Researcher: What is the target, and what does the binder look like at the outset?

Modeller: The target is an acylphosphatase from Lactobacillales, a small enzyme that cleaves acyl phosphates. The binder is a nanobody, which reads its target mainly through three loops, CDR1 to CDR3. Both chains are numbered sequentially as shown.

Target sequence: MRAVTLKATGRVQGVGFRWATKVAADKCGVNGIVRNLMDGSVFIEAEGEDQRVQVFIDVVRQSPTDFGKVKHLEVHEVEPQNYHDFRITN
Starting binder: QVQLQESGGGLVQPGGSLRLSCAASGFTLIIYLAGWFRQAPGKEREFVAASIDVLDRTNYADSVKGRFTISTDNAKNTVYLQMNSLNSGDTAVYYCAASGNVNFDDRREGAYQYWGQGTQVTVSS

Here is the predicted structure of the unmutated complex.
């Protein structure tokens, strides 16, 4: 079990990024949330099996949609919250 | 321990077809980037195809697009390379490769952590 928070900065709002992030999370089999922040960034919580969380981080870093671009990604290890799905909460 | 084992190479006539297999052990293949490379005598090893099954994404070298198809059988933990319309330029040793880090745009052999021993494909006129 691995849990992370991500903060993605770049062209990440208004481009379908949160939806594409949810699709990627569901495909990877990770649970958590994604939401927009007021500073124009996107915040993500993700938890699951270690390799699946790693693949998810790699997808987000490379942007899960062609219409977005992640210029910077903060990654922090955290304690699991025991989510049962992956949701958009903004 | 991670291991990759290729099979299915052989001699084939021009215009023919061949399917390569790569059985993986020590990890779950569908959550890894799986790739095929090839090396002809006297040449550098070159990218052929890659996939990450869980994300339903594939990537092909221009020289093989439309002729080669990469696929995965989760139950057998095996990745395949279906090669159609073969020509003499496809003669090479084919290598299976895998990476736990997914770099969709990186076609270099240095992006891959694990390698098989290779299987010879020969297209004879």
């Amino acid at each position: 079990m691995r849990a992370v928070t991500l903060k993605a900065t770049g062209r990440v709002q208004g481009v379908g990024f949160r939806w594409a992030t949810k699709v990627a999370a569901d495909k990877c089999g990770v649970n958590g949330i994604v939401r927009n922040l007021m500073d124009g960034s996107v915040f993500i919580e993700a938890e699951g099996e270690d390799q699946r969380v790693q693949v998810f981080i790699d997808v987000v870093r490379q942007s899960p949609t062609d219409f977005g671009k992640v210029k910077h990604l903060e990654v922090h290890e955290v304690e699991p919250q025991n989510y049962h799905d992956f949701r958009i909460t903004n | 321990q991670v291991q990759l084992q290729e099979s299915g190479g052989g001699l084939v006539q021009p215009g023919g077809s061949l399917r390569l297999s790569c059985a993986a052990s020590g990890f779950t293949l569908i959550i890894y980037l799986a790739g095929w490379f090839r090396q002809a005598p006297g040449k550098e090893r070159e990218f052929v195809a890659a996939s990450i099954d869980v994300l339903d994404r594939t990537n092909y070298a221009d020289s093989v697009k439309g002729r080669f198809t990469i696929s995965t059988d989760n139950a057998k933990n095996t990745v395949y390379l279906q090669m159609n319309s073969l020509n003499s330029g496809d003669t090479a040793v084919y290598y299976c490769a895998a990476s736990g880090n997914v770099n969709f745009d990186d076609r270099r052999e240095g992006a891959y952590q694990y390698w098989g021993q290779g299987t010879q494909v020969t297209v004879s006129s």

Researcher: What does the site offer?

Modeller: It is mostly helix surface, with a loop at one edge. Ala24, Cys28, Val55 and Val59 are greasy; Gln51, Gln54 and Gln62 are polar. Lys27 and Arg52 are positive, Asp58 negative. The loop adds Ser63, Pro64 and Asp66. Everything here, structures and binding effects alike, is computed, and nothing has been measured at the bench. "The reference" means the best design so far, beginning with the starting one.

Researcher: The first mutant has three edits in CDR3: arginine in place of Asn101, arginine in place of Asp105 and serine in place of Gly110. Any binding benefit?

Modeller: In the reference, Asn101 only grazes the target's Gln54 and Asp58, and the other two make no lasting contact. Yes, a predicted benefit, and the mutant becomes the reference. Arg101 now packs on Gln54 and forms a salt bridge with Asp58, despite the like charge of Arg61 nearby. Arg105 just brushes Gln62, and Ser110 touches nothing steadily. The new charge pairing is the likeliest reason, though the edits came together.

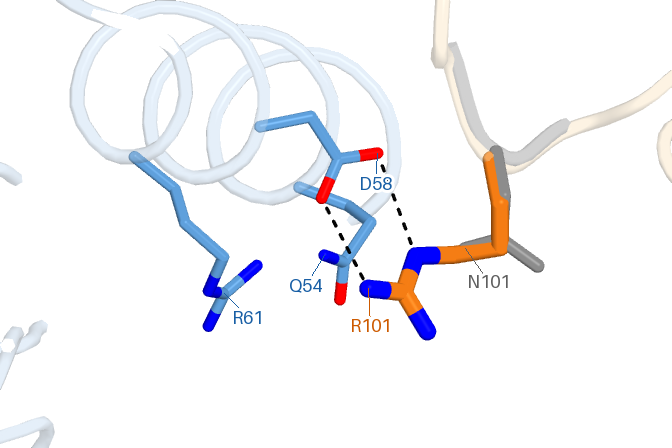
Arginine (orange) in place of Asn101 (gray), near the target's Gln54, Asp58 and Arg61 (blue). Throughout, dashed lines are the polar contacts of just the one model drawn; the text follows the consensus of the predictions, so the two can differ.

Researcher: Next, leucine in place of Tyr32 in CDR1, leucine in place of Ile52 in CDR2, and tyrosine in place of Arg101. Worth it?

Modeller: Tyr32 packs on the target's Gln51, Ile52 on Val55, and Arg101 holds Asp58. Probably not; binding is predicted to fall sharply, and the reference stays. The model finds no reliable placement for this mutant, so there are no new contacts to read. Tyrosine can't replace arginine's positive charge opposite Asp58, which may be part of the problem.

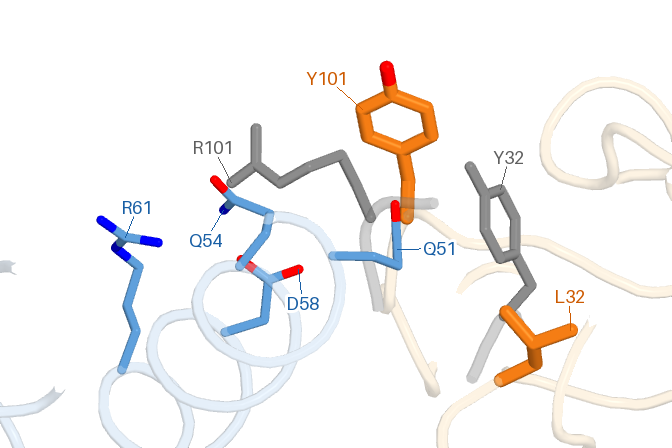
Tyrosine in place of Arg101 and leucine in place of Tyr32, with Gln51, Gln54, Asp58 and Arg61.

Researcher: Would swapping the reference for a mutant with valine in place of Leu55, in CDR2, and aspartate in place of Asn103, in CDR3, improve the hit?

Modeller: Leu55 packs on the target's Lys27 and Val59; Asn103 has a glancing contact with Gln62. No, a predicted setback, so the reference stands. Val55 keeps Val59 but loses Lys27, and Asp103 still only grazes Gln62. Nearby, Val54 picks up Lys27 and Cys28, and Arg57 bonds to the backbone of Ser63, while Ile31 lets go of Gln51. These contacts don't explain the drop, or say which edit causes it.

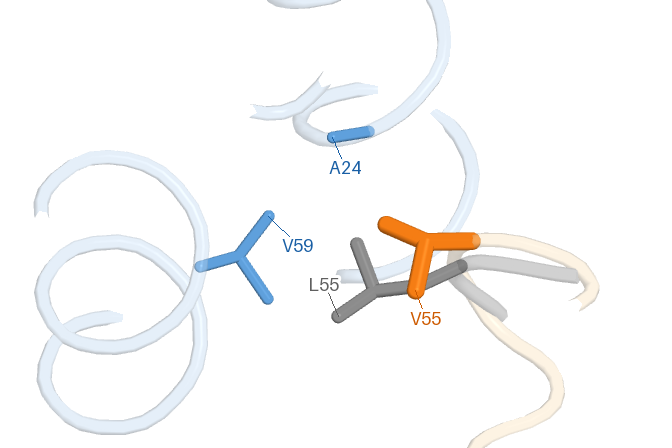
Valine in place of Leu55, with the old binder laid onto the new pose, near Ala24 and Val59.

Researcher: If I introduce phenylalanine in place of Tyr32 and glutamate in place of Leu55, does binding go down?

Modeller: Tyr32 lies on the target's Gln51, and Leu55 on Lys27 and Val59. Yes, it drops a long way in the predictions, and the reference is kept. No trustworthy pose emerges. Glutamate puts a charge where a greasy side chain was packing on Val59, a plausible cause even with Lys27 close by.

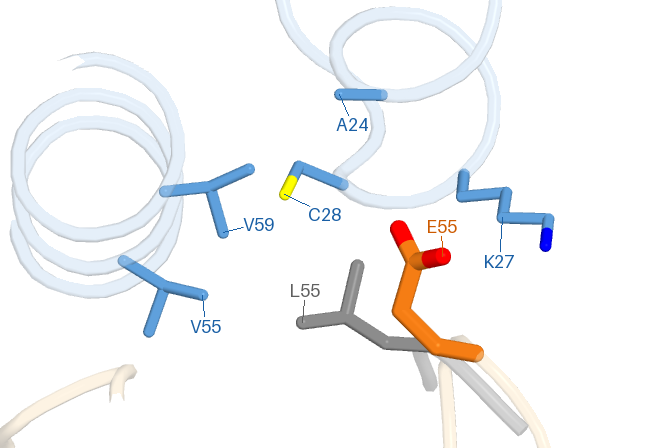
Glutamate in place of Leu55, laid onto the reference's pose, near Lys27, Cys28, Val55 and Val59.

Researcher: Any benefit from glutamate in place of Gly100 and asparagine in place of Arg101, side by side in CDR3?

Modeller: Gly100 gives a backbone hydrogen bond to the target's Gln51, and Arg101 pairs with Asp58. None; it's a large predicted liability, and the reference is unchanged. The binding pose is again too uncertain to interpret. Together the edits remove a positive charge and add a negative one near Asp58, which probably hurts.

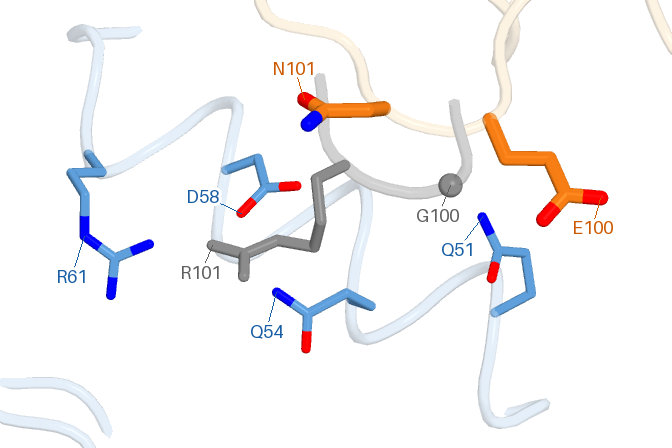
Glutamate in place of Gly100 and asparagine in place of Arg101, near Gln51, Gln54, Asp58 and Arg61.

Researcher: Thinking about leucine in place of Asn103 and histidine in place of Phe104, also in CDR3. Worth it?

Modeller: Asn103 skims the target's Gln62, while Phe104 makes a backbone hydrogen bond to it. Probably not; a large fall is predicted, and the reference holds its place. The binder shifts. His104 loses that bond, Leu103 still only skims Gln62, Ile31 leaves Gln51 and Val102 leaves Val55. There are gains: Asp53 makes a backbone bond to Lys27, Val54 packs on Lys27, and Arg57 forms a salt bridge with Asp66. They don't appear to make up for CDR3's weaker hold on Gln62.

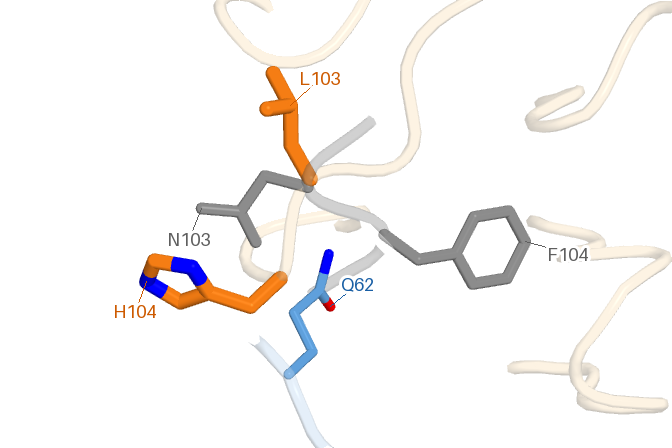
Histidine in place of Phe104 and leucine in place of Asn103, beside Gln62.

Researcher: Would a mutant with lysine in place of Tyr32 and phenylalanine in place of Leu55 be an improvement on the reference?

Modeller: Those are the residues on the target's Gln51 and on Lys27 with Val59. No, a severe setback by prediction, and the reference remains. With no dependable pose, the cause stays open: lysine trades an aromatic ring for a charge, phenylalanine is bulkier than leucine, and either could be at fault.

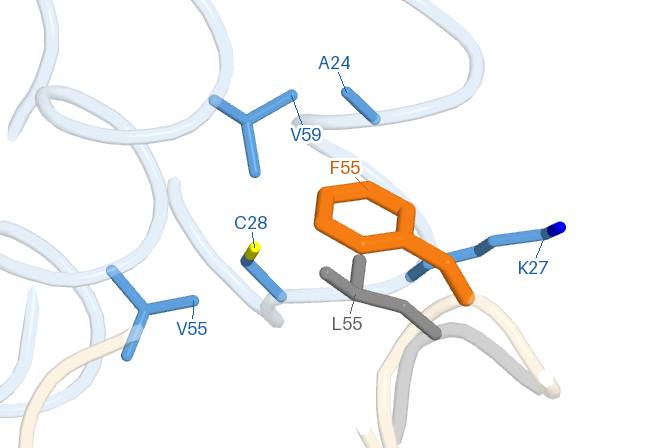
Phenylalanine in place of Leu55, laid onto the reference's pose, near Lys27, Cys28, Val55 and Val59.

Researcher: If I introduce glycine in place of Leu29, in CDR1, and valine in place of Leu55, does binding go down?

Modeller: Leu29 has no steady partner on the target; Leu55 packs on Lys27 and Val59. No, it goes up in the predictions, and this mutant is the new reference. The binder settles differently. Val55 keeps Val59, Gly29 grazes Gln51, Ile30 gains a backbone bond to Gln51, Tyr32 reaches Val55, and Val54 packs on Lys27. Ile31 gives up Gln51 and Arg52, and Val102 gives up Val55. Valine at 55 did poorly alongside Asp103, so its value seems to depend on its company.

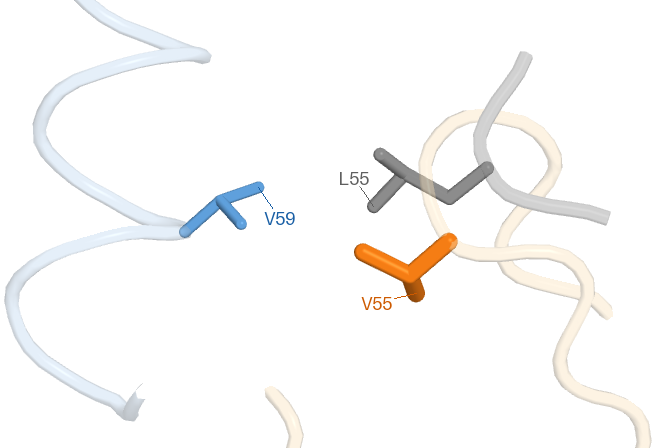
Valine in place of Leu55, with the old binder laid onto the new pose, near Val59.

Researcher: Any benefit from proline in place of Tyr32 and tyrosine in place of Phe104?

Modeller: Tyr32 now packs on the target's Gln51 and Val55. Phe104 packs on Val59 and Gln62, with its backbone bond to Gln62. Yes, a predicted benefit, and the reference changes again. Pro32 keeps Val55 only, and Ile30 loses its bond to Gln51. Tyr104 keeps the backbone bond, packs on Gln62 and Ser63, and its side chain bonds to the backbone of Ser63. Tyrosine's hydroxyl probably suits this polar edge, though proline's share is unknown.

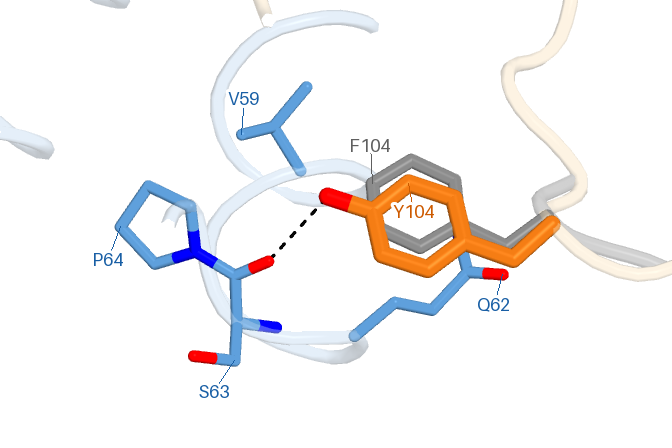
Tyrosine in place of Phe104, near Val59, Gln62, Ser63 and Pro64.

Researcher: What about aspartate in place of Thr28, in CDR1, and tyrosine in place of Val102, in CDR3? Worth it?

Modeller: Thr28 makes a backbone bond to the target's Arg52. Val102 makes backbone bonds to Asp58 and Gln62 and packs on Asp58 and Val59. Probably not; binding is predicted to fall heavily, and the reference stays put. All those contacts survive, and Tyr102 also packs on Gln62. But Val54 loses Lys27, Tyr104 loses its bond to Ser63, and Asp28 sits near the like-charged Glu49. That repulsion may contribute; tyrosine's bulk may too.

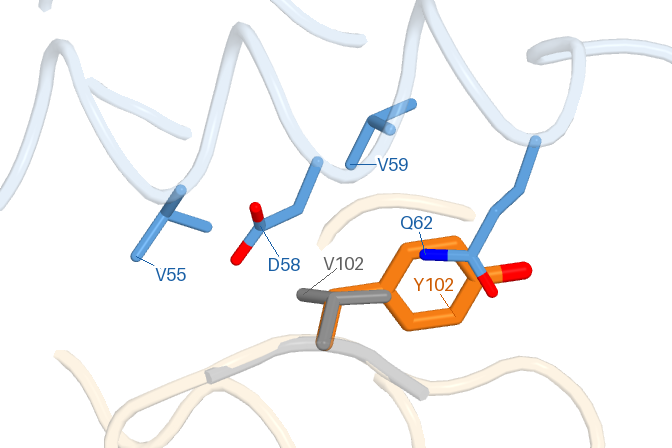
Tyrosine in place of Val102, near Val55, Asp58, Val59 and Gln62.

Researcher: Would threonine in place of Asp53, in CDR2, with isoleucine in place of Tyr104 improve on the reference?

Modeller: Asp53 just reaches the target's Lys27, while Tyr104 holds Gln62 and Ser63. No, a marked setback is predicted, with the reference retained. Thr53 touches nothing steadily, and Ile104 keeps only the backbone bond to Gln62. Asp56 loses its salt bridge with Lys27, and Val102 loses Val59 and its bond to Gln62. New contacts from Ile30 to Cys28, Val55 to Ala24 and Arg57 to the backbone of Gln62 don't compensate. Isoleucine's side chain can't hydrogen-bond, a likely handicap beside Ser63.

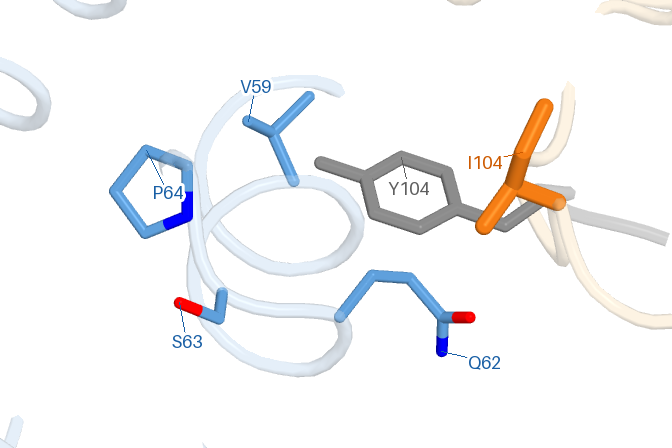
Isoleucine in place of Tyr104, near Val59, Gln62, Ser63 and Pro64.

Researcher: If I introduce leucine in place of Val54, in CDR2, and phenylalanine in place of Gly100, does binding drop?

Modeller: Val54 packs on the target's Lys27 and Cys28; Gly100 lightly touches Gln51 and Val55. Yes, it drops steeply in the model, and the reference survives. Leu54 keeps both partners, Phe100 adds only a light touch on Asp58, and Arg57 gains a salt bridge with Asp66. Val102 loses Val59. That one loss hardly accounts for so large a fall; crowding by the bulkier side chains is possible.

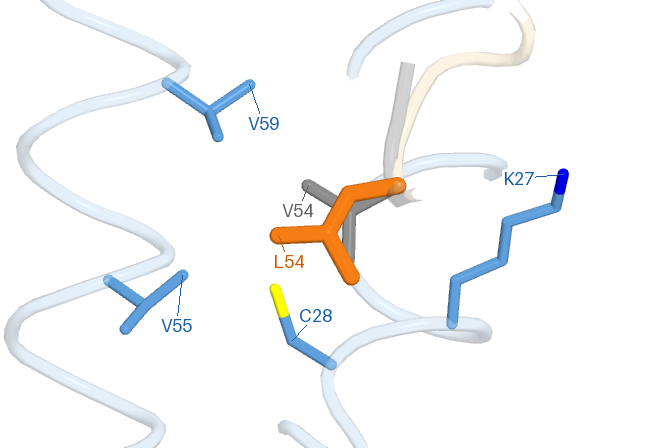
Leucine in place of Val54, near Lys27, Cys28, Val55 and Val59.

Researcher: Any benefit from leucine in place of Val55 and phenylalanine in place of Val102?

Modeller: Val55 packs on the target's Val59, and Val102 on Asp58 and Val59, with backbone bonds to Asp58 and Gln62. None; a big predicted liability, so the reference carries on. Leu55 moves to Pro64. Phe102 adds packing on Gln62 but loses the backbone bond there. Val54 leaves Lys27 and Tyr104 loses its Ser63 bond, while Arg57 gains Asp66. Larger side chains may be disturbing a close fit.

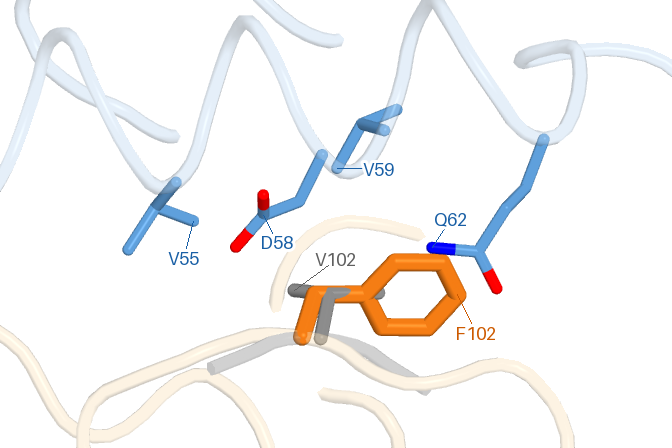
Phenylalanine in place of Val102, near Val55, Asp58, Val59 and Gln62.

Researcher: Consider leucine in place of Val55, asparagine in place of Arg101 and glycine in place of Tyr104. Worth it?

Modeller: These residues hold the target's Val59, then Gln54 and Asp58, then Gln62 and Ser63. Probably not; a steep fall is predicted, and the reference is kept. Leu55 packs on Val59 and Pro64, but Asn101 only grazes Asp58, and Gly104 retains just its backbone bond to Gln62. Val102 loses its bond to Asp58. Ile30 gains Cys28 and Arg57 gains Asp66. The lost salt bridge and lost tyrosine side chain probably both cost binding.

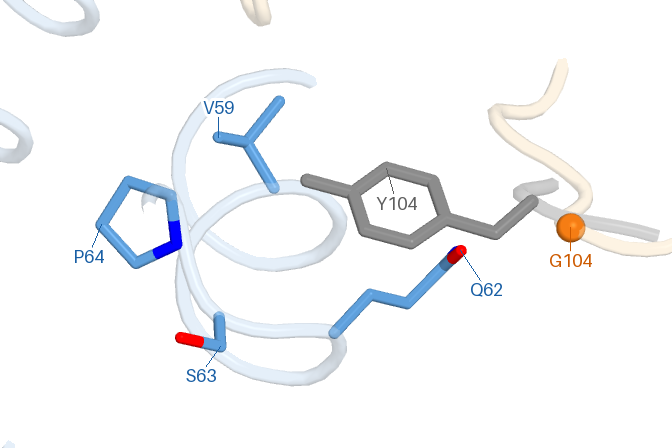
Glycine in place of Tyr104, near Val59, Gln62, Ser63 and Pro64.

Researcher: Would valine in place of Pro32 and glutamate in place of Val54 make a better hit?

Modeller: Pro32 packs on the target's Val55, and Val54 on Lys27 and Cys28. No, a serious setback by prediction, and the reference is untouched. No pose can be trusted here. Glutamate could in principle pair with Lys27, but it also places a charge beside Cys28, which may be the trouble.

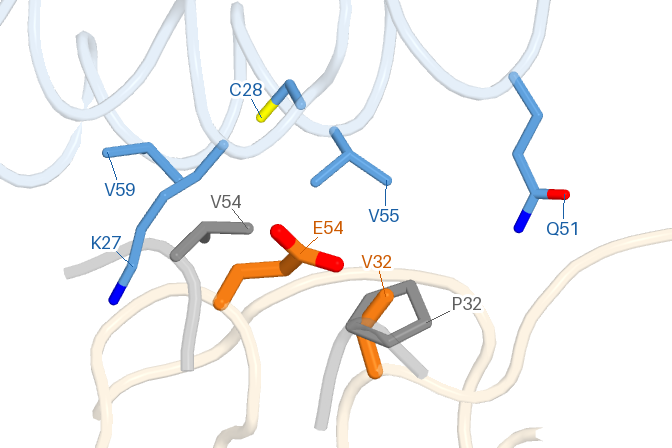
Glutamate in place of Val54 and valine in place of Pro32, near Lys27, Cys28, Gln51, Val55 and Val59.

Researcher: If I introduce leucine in place of Val54 and threonine in place of Tyr104, does binding go down?

Modeller: Val54 rests on the target's Lys27 and Cys28, and Tyr104 on Gln62 and Ser63. Yes, a large drop is predicted, and the reference stays. Leu54 adds Val59, but Val55 loses it. Thr104 bonds to Gln62 through both backbone and side chain, yet no longer reaches Ser63. Ile30 gains Cys28. Threonine is probably too small to do tyrosine's job.

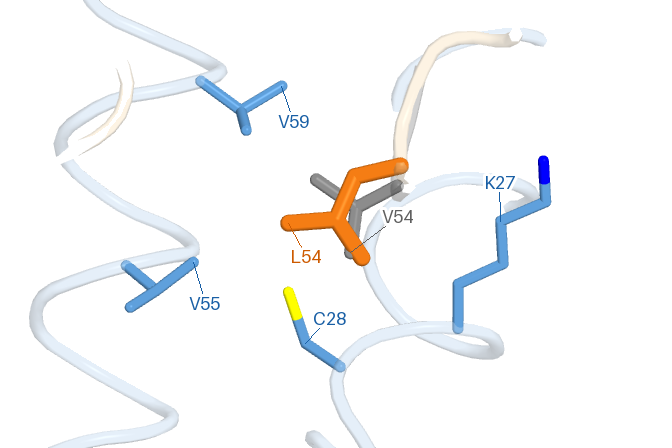
Leucine in place of Val54, near Lys27, Cys28, Val55 and Val59.

Researcher: So which design comes out on top?

Modeller: The mutant with Pro32 and Tyr104, which also carries Gly29, Val55, Arg101, Arg105 and Ser110. It is predicted to bind far better than the starting design.

Final binder: QVQLQESGGGLVQPGGSLRLSCAASGFTGIIPLAGWFRQAPGKEREFVAASIDVVDRTNYADSVKGRFTISTDNAKNTVYLQMNSLNSGDTAVYYCAASGRVNYRDRRESAYQYWGQGTQVTVSS

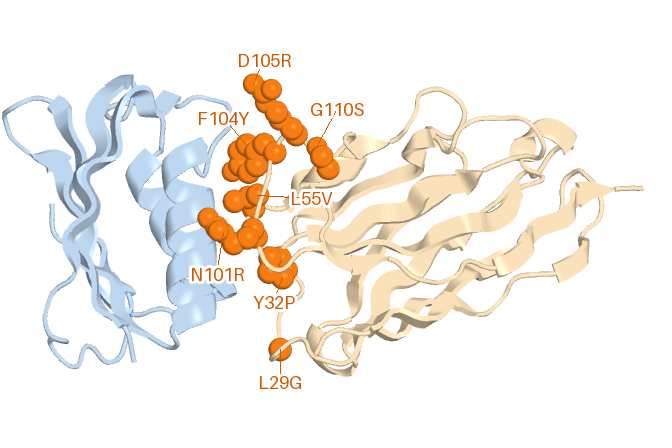
The whole final complex, target pale blue and binder pale orange, with side chains changed from the start as orange spheres.

Researcher: What does this target want from a binder?

Modeller: The predictions favor a positive charge at 101, facing Asp58: tyrosine once and asparagine twice went with large losses. At 104 they favor tyrosine, which is aromatic and can bond at Ser63; histidine, isoleucine, glycine and threonine all fared badly. At 102, a compact valine beats tyrosine and phenylalanine.

In CDR2, valines at 54 and 55 suit the greasy patch around Cys28 and Val59. Leucine at either did worse in the later reference, and glutamate failed at both. Asp56 pairs with Lys27 in the final design, so that charge looks worth keeping. In CDR1, proline at 32 packs on Val55, and Thr28 supplies a backbone bond to Arg52.

Avoid negative charge near Asp58 or Glu49, and bulk at Gly100. Don't chase single new contacts either: Arg57's salt bridge with Asp66 appears only in mutants that lose. Every mutant combined edits, so these are leanings for each position, not isolated effects.